User: The target is a type II toxin-antitoxin system RelE/ParE family toxin from Flavobacteriaceae.

Target sequence: MEYQIQVAKEAEKDLSIAICHYKISGLEREFIEDFLYQISYLKSNPHLFQIRYRNVRKLHFNVFNYSIHYLIKGNIVYILRILSHRQEYLNKPNALKK

Starting minibinder sequence: ENYILKFAREVAKNPEAARRIINLIDNILDELDEEIEELEEEGEEESEKASKLRFKRMFYRALLLEFQASLEAYEKFN

Predicted structure:
């Protein structure tokens, strides 16, 4: 059974910023490929990854130091953020405050 | 397992077909932009509908980049 994916406004912005960042070094294609791989994985196996806090799960990219932060509700995977490890550190208090 | 990537590379071997697919995706993205903007103006930006459309927009934007990159790589080699 495939999960339906929904995306928060902040997560869509996170991806756009990451793509712009990697365009500077010519790595945006590889980054997008990593992202698409993770999306296919979330559609079929979203429960494999640990709950970190407040039911939020984290899926790390294969090549890049980015992670998808998401929730599962029924058949829905809700993507909250797509952050680098540095952004996770800098944004952690804001994410908790919402 | 990367069927999307393999497909983009195969389609790029026919640049006219690749450009038609890129134009189709651009049109889909334009429609998604309009739908999402309308929901945001209505105060429905956090709705389930908006969240579904954002995924579609994110996904088609990623596809667009893949098709464009594949076409560019093919044409560069020729």

Reply: All structures and effects on binding described here come from computation rather than measurement.

User: With the starting design as the template, the first trial is F55Q. Binder F55, on helix 3, rests against target I5, V7, I39 and K43. What happens?

Reply: F55Q is predicted to impair binding severely, and no reliable bound arrangement emerges. Glutamine probably cannot replace an aromatic ring on this largely hydrophobic patch between a target strand and helix.

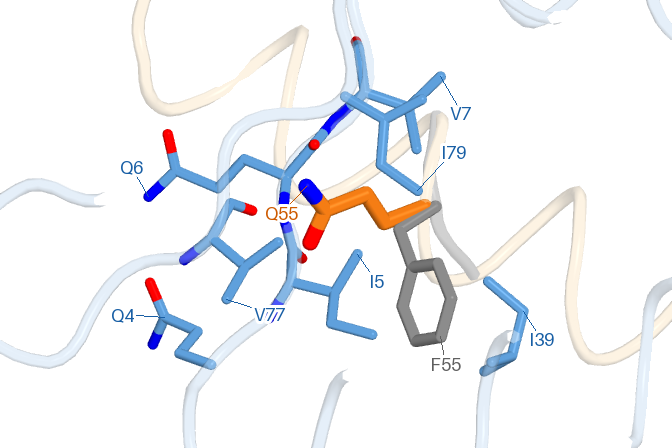
F55Q is overlaid on the template's pose near target I5, V7 and I39, with the old side chain gray, the new one orange and target residues blue. Only one of the repeated predictions is pictured each time, with dashes for its possible hydrogen bonds; the text follows the consensus of the predictions, so the two can differ.

User: What about L24K? Binder L24, on helix 2, has no consistent contact with the target.

Reply: Predicted binding is essentially unchanged, so the template stays. The lysine makes no lasting contact either, which likely explains the indifference.

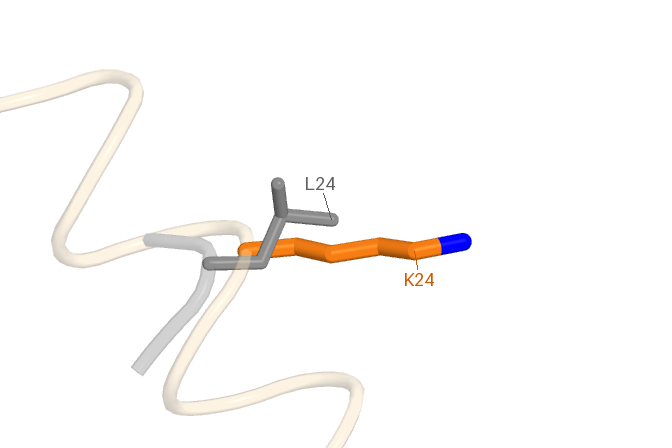
L24K is shown with no target residue close enough to draw.

User: How does F55T+A62L fare? Besides removing the ring, it changes binder A62, which sits on helix 3 against target I32, F35 and L36.

Reply: The pair is predicted to impair binding. T55 meets target Q6 and hydrogen-bonds to the V7 backbone, but misses I5, I39 and K43. L62 reaches target L15 and loses L36, while binder S51 loses its backbone hydrogen bond to target V7. Lost hydrophobic coverage may matter, though the two replacements cannot be judged separately.

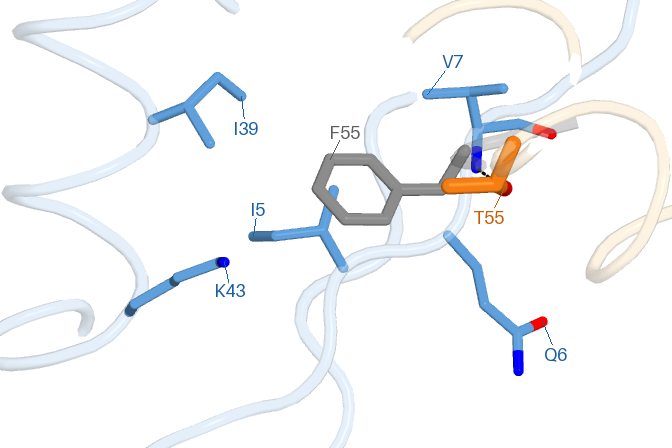
F55T is shown with target I5, Q6, V7, I39 and K43.

User: And R57H? Binder R57, also on helix 3, forms a salt bridge with target E12.

Reply: This replacement is predicted to impair binding. Histidine only grazes E12, and binder R61 loses its own bridge to that glutamate, although binder R54 gains one. A shorter, mostly neutral side chain probably serves this acidic site less well.

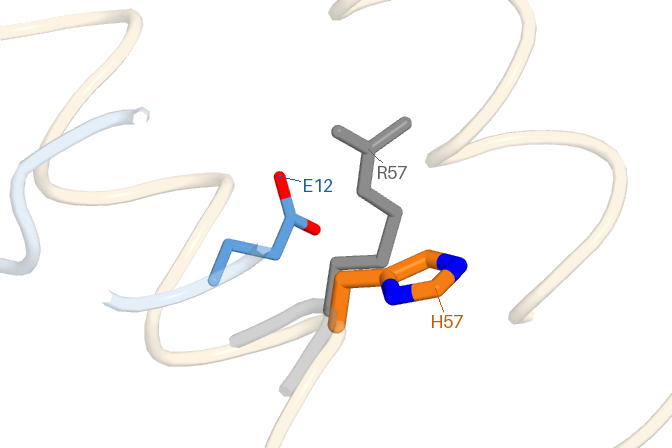
R57H is shown beside target E12.

User: Next comes S51K+K52Q, early in helix 3. Binder S51 touches target Q6 and shares a backbone hydrogen bond with V7, while binder K52 lies against target Q4 and Q6.

Reply: Together they are predicted to improve binding, and this design becomes the template. K51 keeps the serine's contacts and also reaches target Y78. Q52 retains only Q4, and binder F55 now touches target Q6 too. Lysine's long chain may add useful packing against the tyrosine, but neither replacement is tried alone.

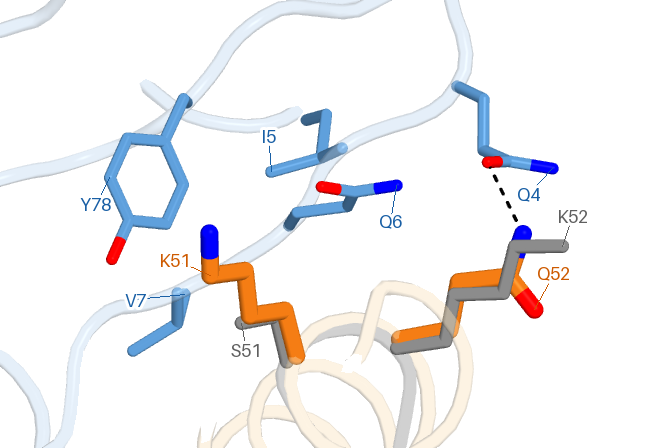
S51K+K52Q is shown with target Q4, Q6, V7 and Y78.

User: What does R54M do? Binder R54, on helix 3, lies against target K9 despite their shared positive charge.

Reply: It is predicted to impair binding sharply, leaving no dependable pose. Removing a like-charge pairing might seem helpful, so the template's contacts do not explain this. One possibility is that arginine's charge complements nearby target E12.

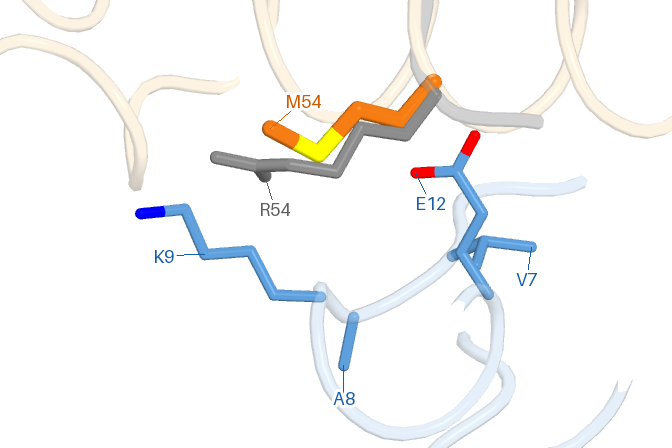
R54M is overlaid on the template's pose near target K9 and E12.

User: How about L63F, where the binder's helix 3 leucine touches target L36?

Reply: The prediction is that it impairs binding. Phenylalanine makes no stable contact with the target, suggesting that the rigid ring fits this spot less well than leucine does.

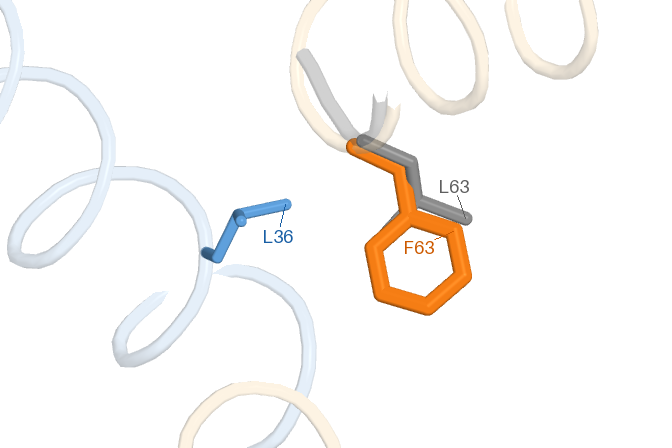
L63F is shown beside target L36.

User: Farther along that helix, binder S70 hydrogen-bonds to target R29. What follows from S70F?

Reply: S70F is predicted to impair binding. The ring finds no lasting partner, and binder F59 and A62 lose contact with target I39 and L36, respectively. Losing the hydroxyl while adding bulk may shift how the helix sits.

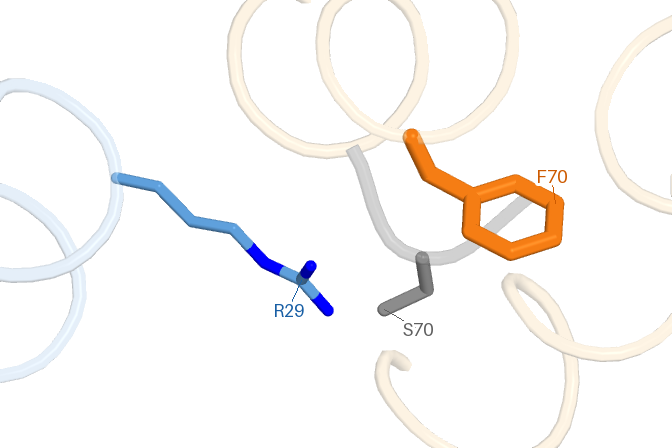
S70F is shown beside target R29.

User: What about A62Y? In the template, binder A62 nestles against target F35 and L36.

Reply: Here the replacement is predicted to impair binding greatly, with no trustworthy docking. There is probably too little room for tyrosine where the two helices meet. The earlier leucine variant is consistent with that, though it also carries F55T.

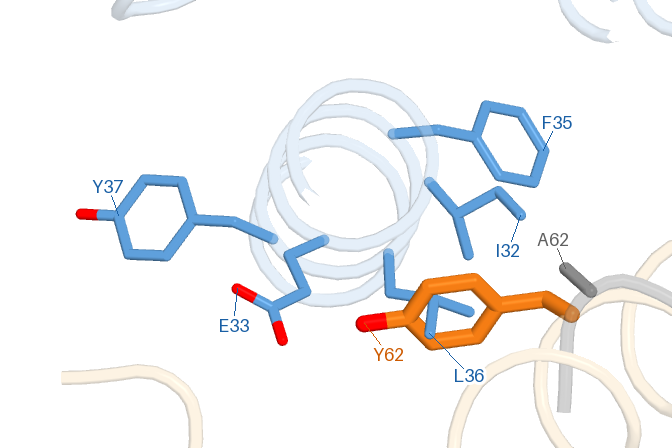
A62Y is overlaid on the template's pose near target I32, F35 and L36.

User: The next trial is F55K. Binder F55 now covers target I5, Q6, V7, I39 and K43.

Reply: Binding is predicted to be heavily impaired, and the binder has no well-defined placement. Lysine likely gives up the ring's broad packing while bringing a charge onto a hydrophobic patch near target K43.

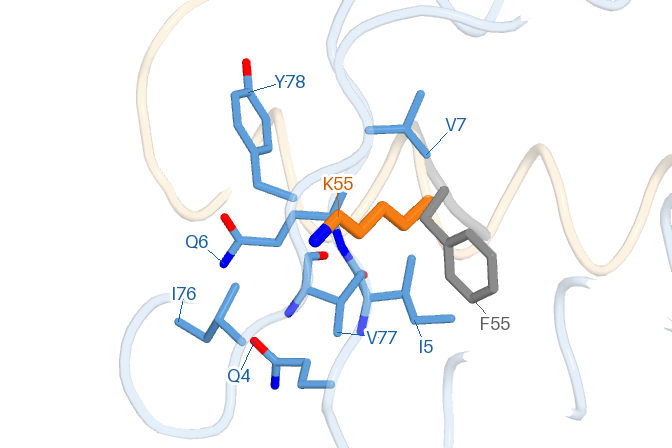
F55K is overlaid on the template's pose near target I5, Q6 and V7.

User: And E40R+E45V? Binder E40, on helix 2, and E45, in the following loop, each just brush target K9.

Reply: This combination is predicted to impair binding drastically, and the pose becomes uncertain. Such light contacts hardly explain that. Exchanging negative charge for positive near K9 could contribute, as could a disturbed loop, but neither replacement can be singled out.

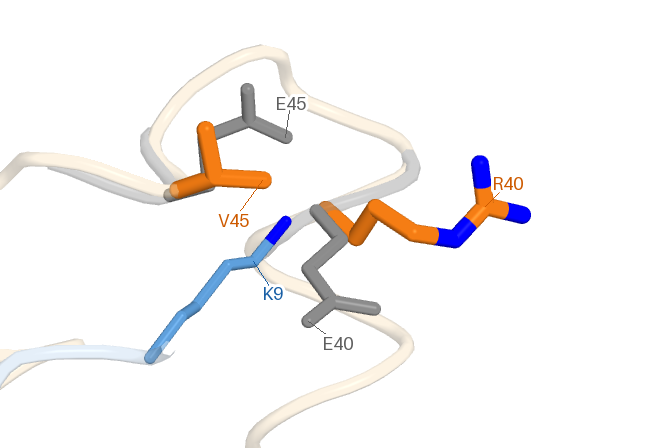
E40R+E45V is overlaid on the template's pose near target K9.

User: What happens with E46Q+F59L? Binder E46, in that loop, skims target Y78, and binder F59, on helix 3, presses against target L36 and I39.

Reply: These replacements are predicted to impair binding. Q46 has no regular contact, L59 only grazes target L36 and misses I39, and binder F55 loses target K43. Leucine may be too short to span the patch, although E46Q could also play a part.

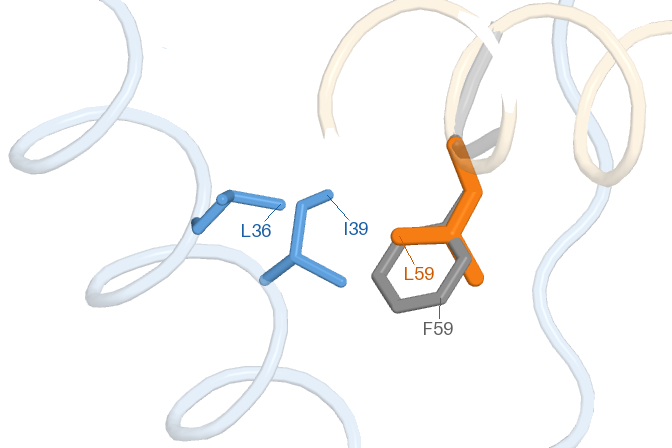
F59L is shown with target L36 and I39.

User: Then there is F55V+E66M. Alongside the change to the ring, it replaces binder E66 on helix 3, which salt-bridges to target R29 and lies against the similarly charged E33.

Reply: The result is predicted to impair binding markedly. V55 keeps target I5, Q6 and V7 but misses I39 and K43. M66 touches target R29, I32 and E33 without a salt bridge. Binder K51 also loses its backbone bond to target V7, and binder R9 its bridge to target E33. Reduced packing and lost charge pairing could both contribute.

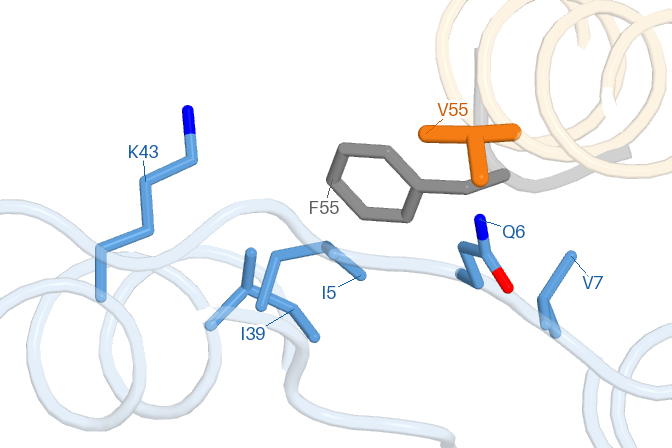
F55V is shown with target I5, Q6, V7, I39 and K43.

User: Over on helix 1, binder L5 touches target E33. How does L5V do?

Reply: L5V is predicted to improve binding and is carried into the template. Valine touches the same E33, so the contacts offer no clear explanation. A more compact side chain may simply sit more comfortably there.

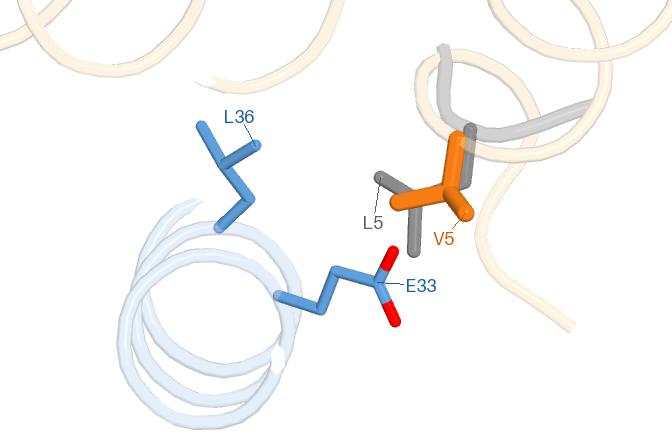
L5V is shown with target E33 and L36.

User: What about V5R, replacing that binder valine next to target E33?

Reply: It is predicted to impair binding, so valine stays. Arginine forms salt bridges with target E30 and E33 but also approaches the positive R29. Meanwhile, binder F55 loses target Q6 and binder F59 loses target I39. The new bridges apparently do not make up for repulsion and altered packing.

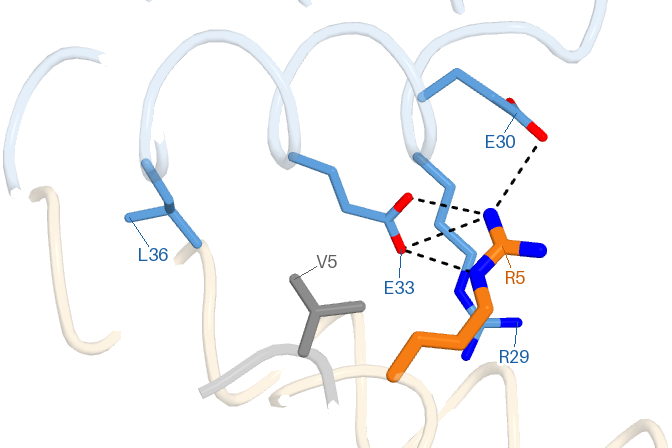
V5R is shown with target R29, E30 and E33.

User: And F59Y, where the binder's phenylalanine lies on target L36 and I39?

Reply: Tyrosine is predicted to improve binding, making this the new template. It keeps both contacts. Its hydroxyl may suit the edge of the hydrophobic patch, but no new hydrogen bond appears, so the reason remains uncertain.

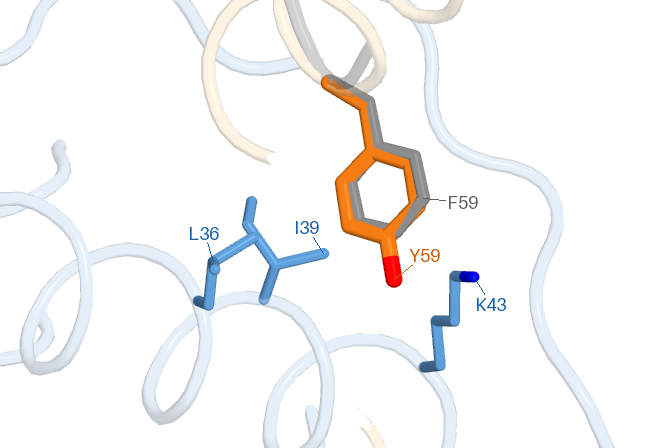
F59Y is shown with target L36, I39 and K43.

User: Which design is best overall, and what does this target want from a binder?

Reply: The best combines L5V+S51K+K52Q+F59Y. It has a confidently modelled interface and is predicted to bind far better than the starting design.

Its sequence is: ENYIVKFAREVAKNPEAARRIINLIDNILDELDEEIEELEEEGEEESEKAKQLRFKRMYYRALLLEFQASLEAYEKFN

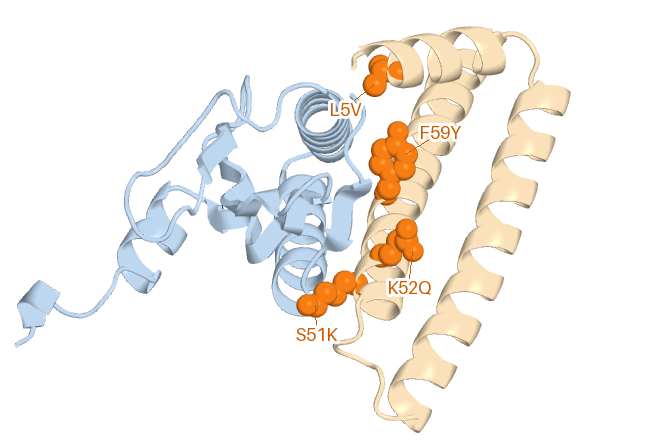
The final complex shows the target in pale blue, the binder in pale orange and the side chains that differ from the start as orange spheres.

The predictions favor an interface carried by binder helix 3, with a hydrophobic center. That means phenylalanine at binder position 55 over target I5, V7 and I39, and an aromatic at 59, preferably tyrosine, over target L36 and I39. Small alanine suits position 62, and leucine suits 63. Binder M58 and L65 also pack into this surface, but no trial varies them.

Around that center, the predictions favor binder R57 and R61 facing target E12, R54 beside target K9, and S70 hydrogen-bonded to target R29. They also favor the binder's K51 and Q52 as a pair along the target strand, and compact valine at position 5. Binder E66 pairs with target R29 and binder E45 with target K9. Both seem worth keeping, although each is only changed alongside another residue.

The changes to avoid, by these predictions, are smaller or polar side chains at binder position 55, aromatic rings at 62, 63 or 70, loss of arginine at 54 or 57, and arginine at 5, even though it adds salt bridges.